# Designing a nanobody against a hemerythrin domain protein

A phenylalanine lies on one helix of this target, with acidic side chains close by and methionine and other nonpolar residues on the neighboring helices. The target is a hemerythrin domain-containing protein from Mesorhizobium, and the binder is a nanobody. Every structure and every effect on binding described here comes from a computer prediction, not an experiment.

Target sequence: MADQLPNVDRLQCLNLANSIVPLTRDVHRYEETVVFPAYEAALTMAKASLSSVTRLRAEHIEDECFAGEVTEALLAIGHGEGTENAEAVGFMLRGFFESLRRHIAFEREHLLPRIGIDE

Starting nanobody: QVQLQESGGGLVQAGGSLTLSCAVSGLVSSIKTVGWFRQAPGKEREFVAAIMRRIGITYYTDSVKGRFTISRDNAKNTVFLQMNSLKPEDTAVYYCAASRRYNLLYIKEESAYNYWGQGTQVTVSS

Predicted structure:
């Protein structure tokens, strides 16, 4: 059965779907290899708990799971499934971007002042 | 192995308020979304509201928007449904449900939820 796709919205969904997980993993890889070791060293020098780093690593796992579900949803919409569920699409995108915003805000407030990398 | 226990149901006059609670126990770290469904006498169970537990993003069915608020206290592993301006048509057994997925496109569908509570009766008198 040949489906007629909305040209702009479906193509944008497919393009976004292809970029979300790779982008998320690239940011996380940089943070895990550069930022978190520097933060761990600063906490160790201050004789502080490393529990905040453990939480940040756990958040990366959850963010990647979320990005995966967002990708699944966007792929389905791009192939003509679930497009009548516009509230779910909005809910999904708001959730994804809010998760990213909270992650960045935490790093700006707590990590970057300690390690001085992002001057 | 997740268990859900609802509480807070009861009898209330139209225009009144109730707060339902859903305590989540067991492997709580596996739960990403918690929702409320309700079943009125002689009707199919229907979606009411859901919350993504960690992120706090909420979604409501149209008939309860502005009257009901879903919220969570992750420290106590509890989800709440604050019901205001209750109407006789809100009379139903209310069920808490939990999913191991965020359920983006399927958040309103019963089949997307892995675990269910036993239900709590809410009766709104006219």
């Amino acid at each position: 059965m040949a489906d007629q796709l909305p040209n702009v919205d479906r193509l944008q969904c497919l393009n976004l779907a292809n970029s979300i997980v790779p982008l998320t993993r690239d940011v996380h890889r940089y943070e895990e290899t550069v930022v978190f070791p520097a933060y761990e060293a600063a906490l160790t020098m201050a004789k502080a708990s490393l529990s905040s780093v453990t939480r940040l690593r756990a958040e990366h796992i959850e963010d990647e799971c979320f990005a995966g579900e967002v990708t699944e949803a966007l792929l389905a919409i791009g192939h003509g499934e679930g497009t009548e569920n516009a509230e779910a699409v909005g809910f999904m995108l708001r959730g994804f971007f809010e998760s990213l915003r909270r992650h960045i805000a935490f790093e700006r407030e707590h990590l970057l002042p300690r390690i001085g990398i992002d001057e | 192995q997740v268990q859900l226990q609802e509480s807070g149901g009861g009898l209330v006059q139209a225009g009144g308020s109730l707060t339902l609670s859903c305590a989540v126990s067991g492997l709580v770290s596996s739960i990403k979304t918690v929702g409320w469904f309700r079943q009125a006498p002689g009707k199919e169970r229907e979606f009411v509201a859901a919350i993504m537990r960690r992120i706090g993003i909420t979604y409501y069915t149209d008939s309860v928007k502005g009257r009901f608020t879903i919220s969570r206290d992750n420290a106590k592993n509890t989800v709440f449904l604050q019901m205001n301006s209750l109407k006789p048509e809100d009379t139903a057994v209310y069920y808490c449900a939990a999913s191991r997925r965020y359920n983006l496109l399927y958040i309103k569908e019963e089949s997307a939820y892995n675990y269910w509570g036993q239900g709590t009766q809410v009766t709104v008198s006219s």

Residues are numbered sequentially along each chain, not by an antibody scheme. The nanobody meets the phenylalanine, Phe66, mainly with its CDR2 and CDR3 loops. Each variant swaps nanobody residues in the best design so far and is compared with that design.

## Variant 1

In CDR2, Ile57 rests on the target's Gly95. In CDR3, Tyr102 lies against the target's Phe66 and Glu69, hydrogen-bonding to Glu62 and, through the backbone, to Glu69. What happens with phenylalanine in place of Ile57 and leucine in place of Tyr102?

The pair is strongly disfavored by the calculation, and no reliable pose emerges. Losing the tyrosine's ring and hydroxyl may matter, as may crowding at 57.

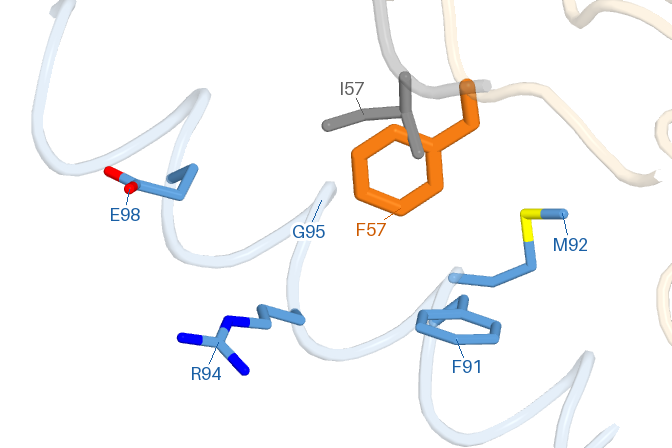
Phenylalanine in place of Ile57 near the target's Phe91, Met92 and Gly95, with the old side chain gray, the new one orange and target residues blue. Throughout, dashed lines are the polar contacts of just the one model drawn; the text counts only contacts that most of the models share.

## Variant 2

CDR3's Leu105 touches the target's Ala73 and Ile77 and makes a backbone hydrogen bond to Asn85. How does tyrosine in place of Leu105 fare, again with phenylalanine in place of Ile57?

This variant is predicted to bind worse. Its placement is uncertain, and either ring could be too bulky.

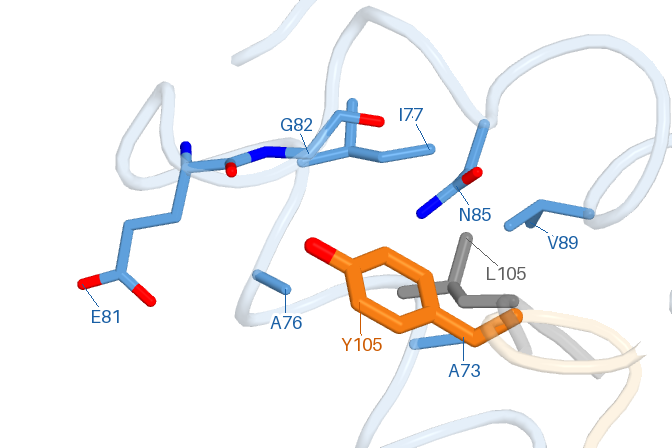
Tyrosine in place of Leu105, near the target's Ala73, Ile77 and Asn85.

## Variant 3

Tyr59 in CDR2 leans on the target's Phe91, while Arg101 in CDR3 forms salt bridges with Glu69 and Glu72. What about lysine in place of Tyr59 and tryptophan in place of Arg101?

Together they are expected to hurt badly. No dependable pose shows why, though the swaps remove both an aromatic contact and a charge pairing.

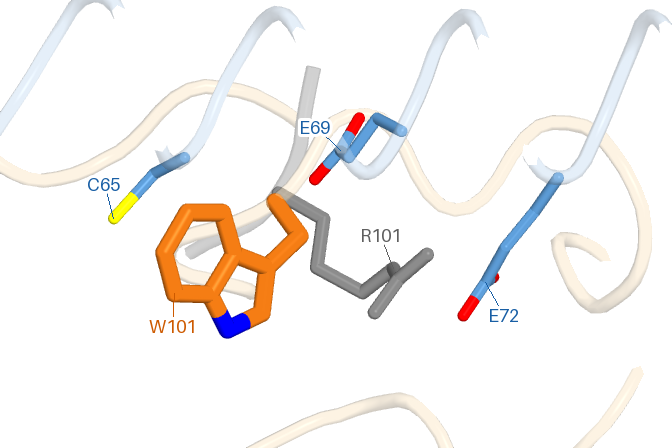
Tryptophan in place of Arg101, near the target's Cys65, Glu69 and Glu72.

## Variant 4

What does lysine in place of Arg101 do alone, at that same pair of target glutamates?

It is computed to be unfavorable, and the pose becomes uncertain. The charge remains, so this design may depend on arginine's longer reach and broader hydrogen bonding.

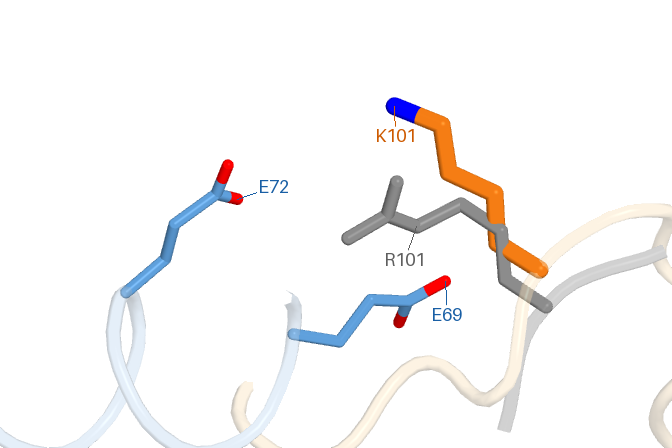
Lysine in place of Arg101, beside the target's Glu69 and Glu72.

## Variant 5

Tyr59 contacts the target's Phe91, and Tyr102 bonds to its Glu62. What follows from aspartate in place of Tyr59 and phenylalanine in place of Tyr102?

Predicted binding is worse, with no trustworthy pose. Aspartate brings charge to a nonpolar patch and phenylalanine lacks the hydroxyl, so either could be responsible.

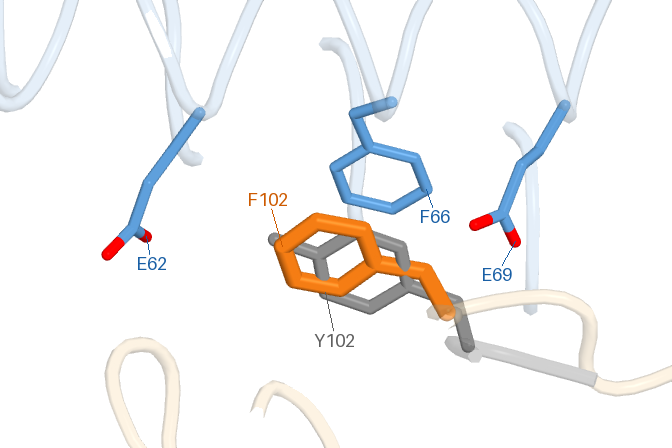
Phenylalanine in place of Tyr102, near the target's Glu62, Phe66 and Glu69.

## Variant 6

Glu109 in CDR3 has no steady contact with the target. What comes of serine in place of Glu109?

The calculation finds little difference. Serine makes no lasting contact either, which probably explains why. The starting design remains the best so far.

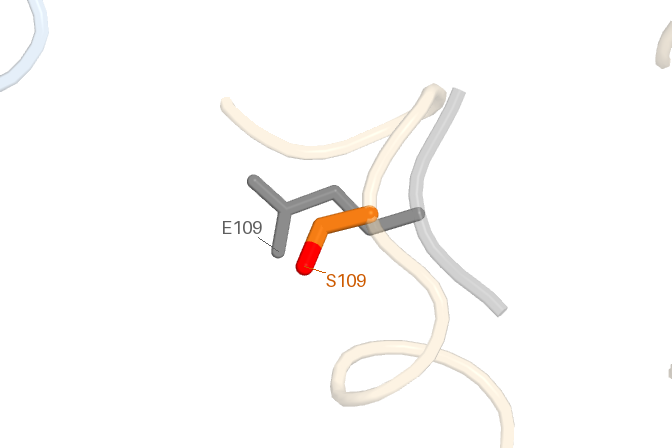
Serine in place of Glu109, with no target residue near enough to draw.

## Variant 7

Beside Arg101 and its salt bridges, Asn103 makes a backbone hydrogen bond to the target's Glu69. How does lysine in place of Arg101 do alongside isoleucine in place of Asn103?

The combination is disfavored by the calculation and cannot be placed with confidence. Lysine alone was already unfavorable, so little can be said about isoleucine.

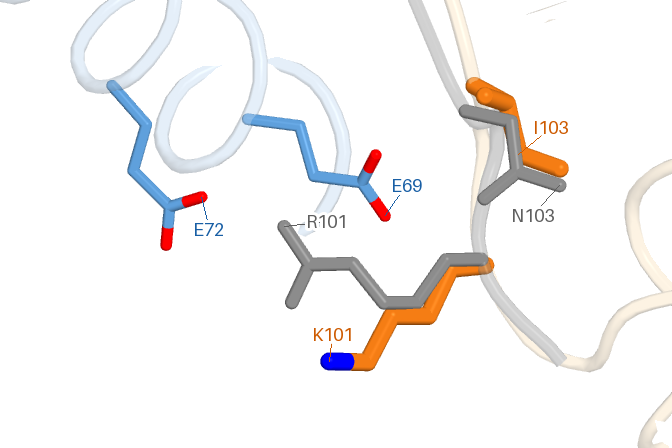
Lysine in place of Arg101 and isoleucine in place of Asn103, laid onto the earlier design's pose near the target's Glu69 and Glu72.

## Variant 8

Ile55 in CDR2 sits against the target's Phe66. What happens with leucine in place of Ile55?

This variant is predicted to bind better and becomes the best design so far. Leucine still touches Phe66, while the nanobody's Arg54 gains a salt bridge to the target's Asp63 and Ile57 leaves Gly95. Moving the side chain's branch away from the backbone may let the loop settle differently.

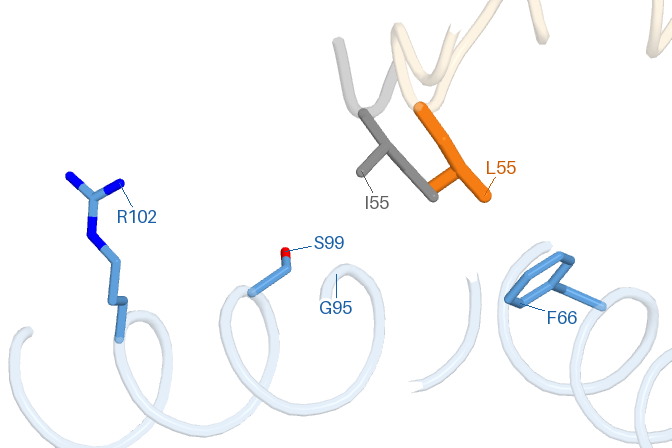
Leucine in place of Ile55, near the target's Phe66, Gly95 and Ser99.

## Variant 9

Arg54 now touches the target's Glu59 and Glu62 and pairs with Asp63, and Leu55 lies on Phe66. What about serine in place of Arg54 and arginine in place of Leu55?

The pair is strongly favored by the calculation, and both swaps are carried forward. Ser54 hydrogen-bonds to Asp63 and touches Phe66. Arg55 takes over the Asp63 salt bridge, hydrogen-bonds to the target's Ser99 and lies along Phe96 and Leu100.

Nearby, the nanobody's Arg53 reaches Glu62 and Ile57 meets Phe66 and Phe96, although Leu104 and Leu105 lose some contacts. Arginine plausibly suits this spot because its stem covers nonpolar surface while its tip finds polar partners, but the two swaps share the credit.

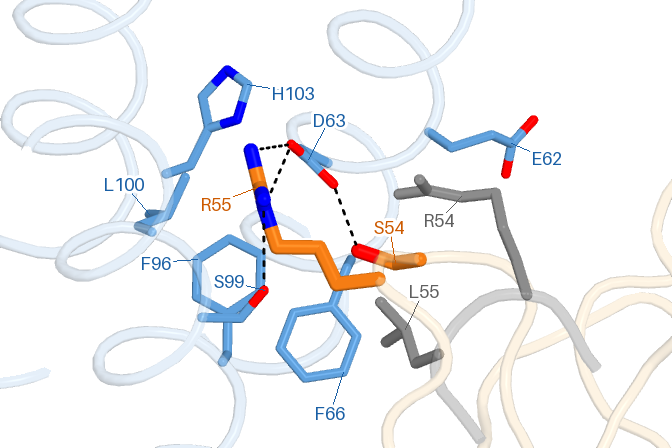
Serine in place of Arg54 and arginine in place of Leu55, near the target's Asp63, Phe66, Phe96 and Ser99.

## Variant 10

Arg53 rests on the target's Glu62. Tyr102 bonds to that glutamate too, and covers Cys65, Phe66 and Glu69. What results from asparagine in place of both Arg53 and Tyr102?

The result is computed to be highly unfavorable. Asn53 only grazes Glu62. Asn102 adds a hydrogen bond to Glu69 but loses Glu62 and Cys65, and Arg101 loses its bridge to Glu69. Both new side chains may be too short to hold Glu62.

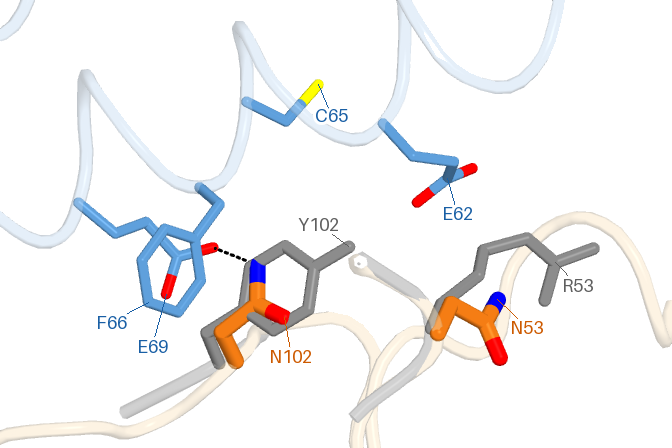
Asparagine in place of Arg53 and Tyr102, near the target's Glu62, Cys65, Phe66 and Glu69.

## Variant 11

Arg101 still pairs with the target's Glu69 and Glu72. How does lysine in place of Arg101 fare in the current design?

Predicted binding is about the same, and arginine stays. Lysine merely brushes Glu69, with no salt bridges. The remodelled CDR2 may now anchor the nanobody well enough to tolerate a swap that was costly before.

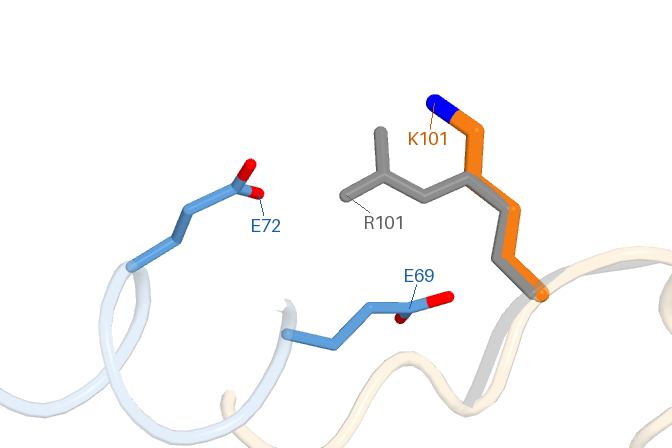
Lysine in place of Arg101, with the target's Glu69 and Glu72.

## Variant 12

CDR2's Met52 nestles against the target's Phe66 and Met92, and Tyr102 spans Glu62 to Glu69. What about tryptophan in place of Met52 and valine in place of Tyr102?

This variant is predicted to bind far worse, without a credible pose. Tryptophan may overfill its space, or valine may leave too much uncovered.

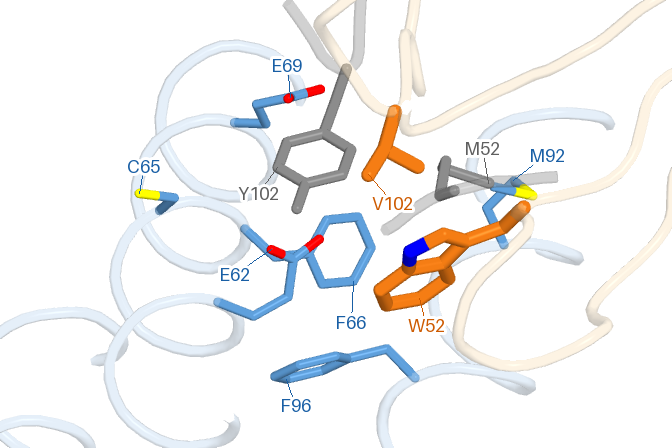
Tryptophan in place of Met52 and valine in place of Tyr102, near the target's Glu62, Phe66 and Met92.

## Variant 13

Arg55 links the target's Asp63 to Phe96, Ser99 and Leu100. What does threonine in place of Arg55 do?

The swap is expected to hurt greatly. Threonine only skims the target's Gly95, Ser99 and Arg102, and the nanobody's Arg53 and Ser54 lose their contacts. The pose shifts, bringing the nanobody's Asp62 near a like charge, the target's Glu87. This lone swap suggests that Arg55 holds the surrounding loop in place.

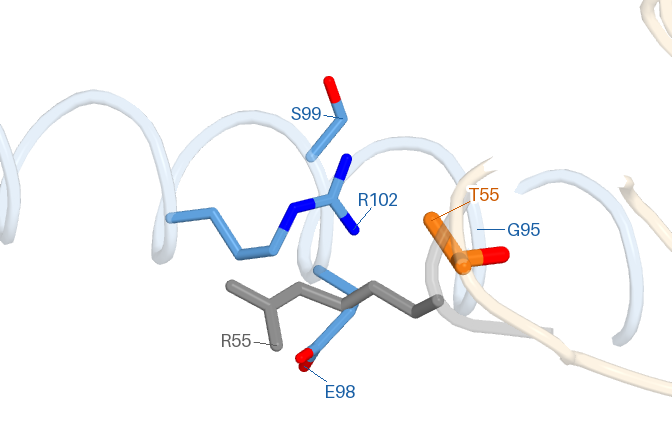
Threonine in place of Arg55, with the old binder laid onto the new pose, near the target's Gly95, Ser99 and Arg102.

## Variant 14

Tyr59 now covers the target's Ala88, Phe91 and Met92, while CDR3's Leu104 fits among Phe66, Val70 and Met92. What happens with phenylalanine in place of both Tyr59 and Leu104?

The calculation disfavors this heavily. Yet both new rings keep the old partners, Phe104 adds Glu69, and Ile57 and Leu105 regain earlier contacts. The contacts do not explain the result.

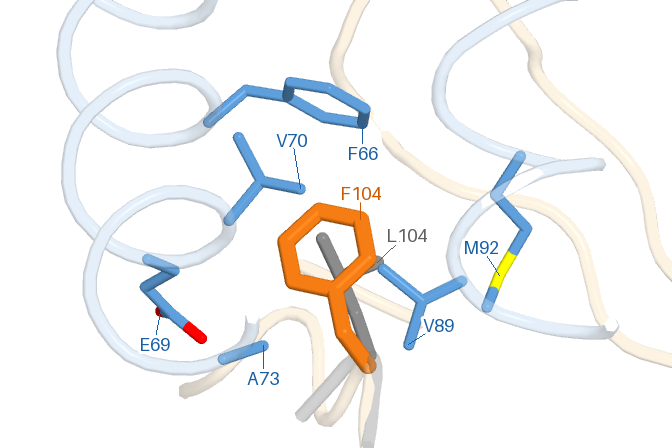
Phenylalanine in place of Leu104, near the target's Phe66, Val70 and Met92.

## Variant 15

Ser54 and Arg55 both bond to the target's Asp63, touching Phe66 and Phe96 respectively. What follows from tyrosine in place of Ser54 and serine in place of Arg55?

Binding is predicted to be much worse, and no pose can be trusted. Serine, like threonine, probably cannot match arginine's reach, though tyrosine could also crowd the loop.

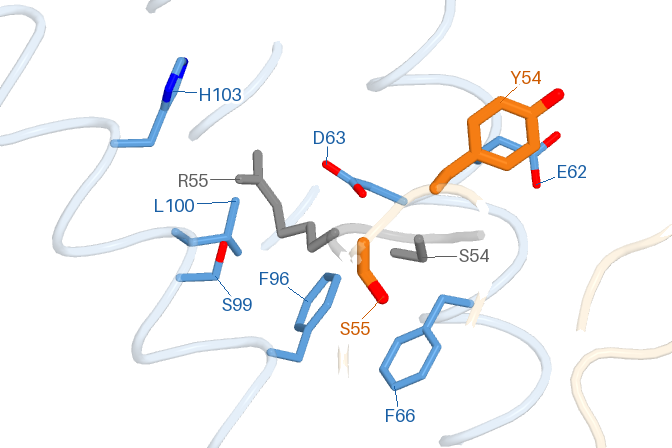
Tyrosine in place of Ser54 and serine in place of Arg55, laid onto the earlier design's pose near the target's Asp63, Phe66 and Phe96.

## Variant 16

What comes of isoleucine in place of Arg101, the partner of the target's Glu69 and Glu72?

It is computed to be roughly neutral, and arginine is kept. Isoleucine hardly reaches Glu69, again suggesting that these salt bridges add little once CDR2 is remodelled.

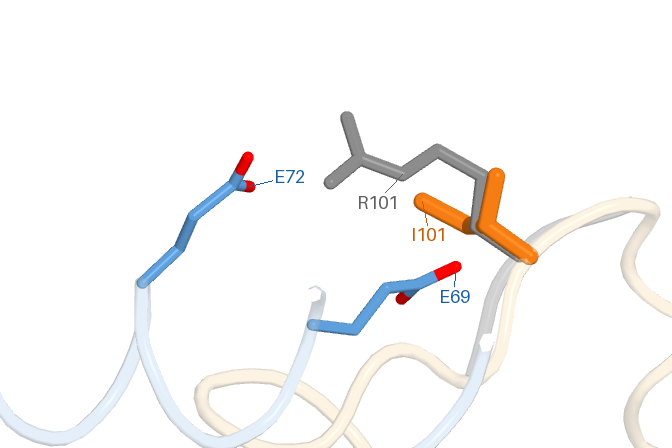
Isoleucine in place of Arg101, near the target's Glu69 and Glu72.

## What this target wants from a binder

The best design overall is variant 9, with serine in place of Arg54 and arginine in place of the original Ile55. It is predicted to bind far better than the start, and its modelled interface is moderately confident.

Final nanobody: QVQLQESGGGLVQAGGSLTLSCAVSGLVSSIKTVGWFRQAPGKEREFVAAIMRSRGITYYTDSVKGRFTISRDNAKNTVFLQMNSLKPEDTAVYYCAASRRYNLLYIKEESAYNYWGQGTQVTVSS

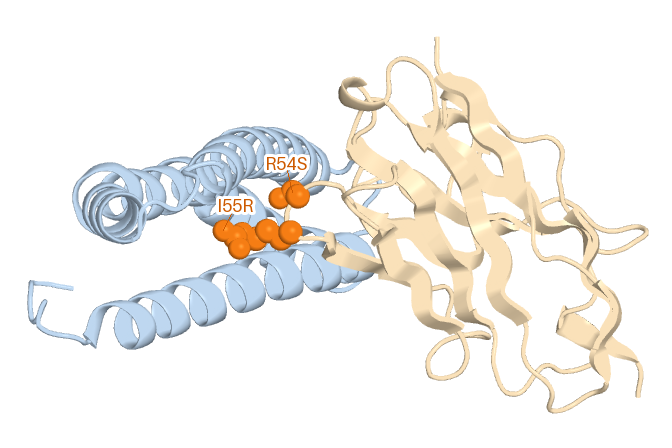
The final complex, with the target pale blue, the nanobody pale orange and the side chains that differ from the start as orange spheres.

The predictions favor a long, positively charged side chain at nanobody position 55, reaching the target's Asp63 and Ser99 across Phe96 and Leu100, with a small polar neighbor at 54. In the favored design, the nanobody's Met52, Ile57 and Leu104 cover the target's Phe66 and Met92, Tyr59 covers Phe91, and Leu105 meets Ile77. Lys32, Arg53 and Tyr102 engage the target's Glu62.

The calculations argue against short side chains at 55. Every variant that replaces Tyr59 or Tyr102, or puts a ring at 52, 54, 57, 104 or 105, is also disfavored, although these swaps always come in pairs. Position 101 tolerates lysine or isoleucine only in the design with the remodelled CDR2, and serine at 109 makes little predicted difference.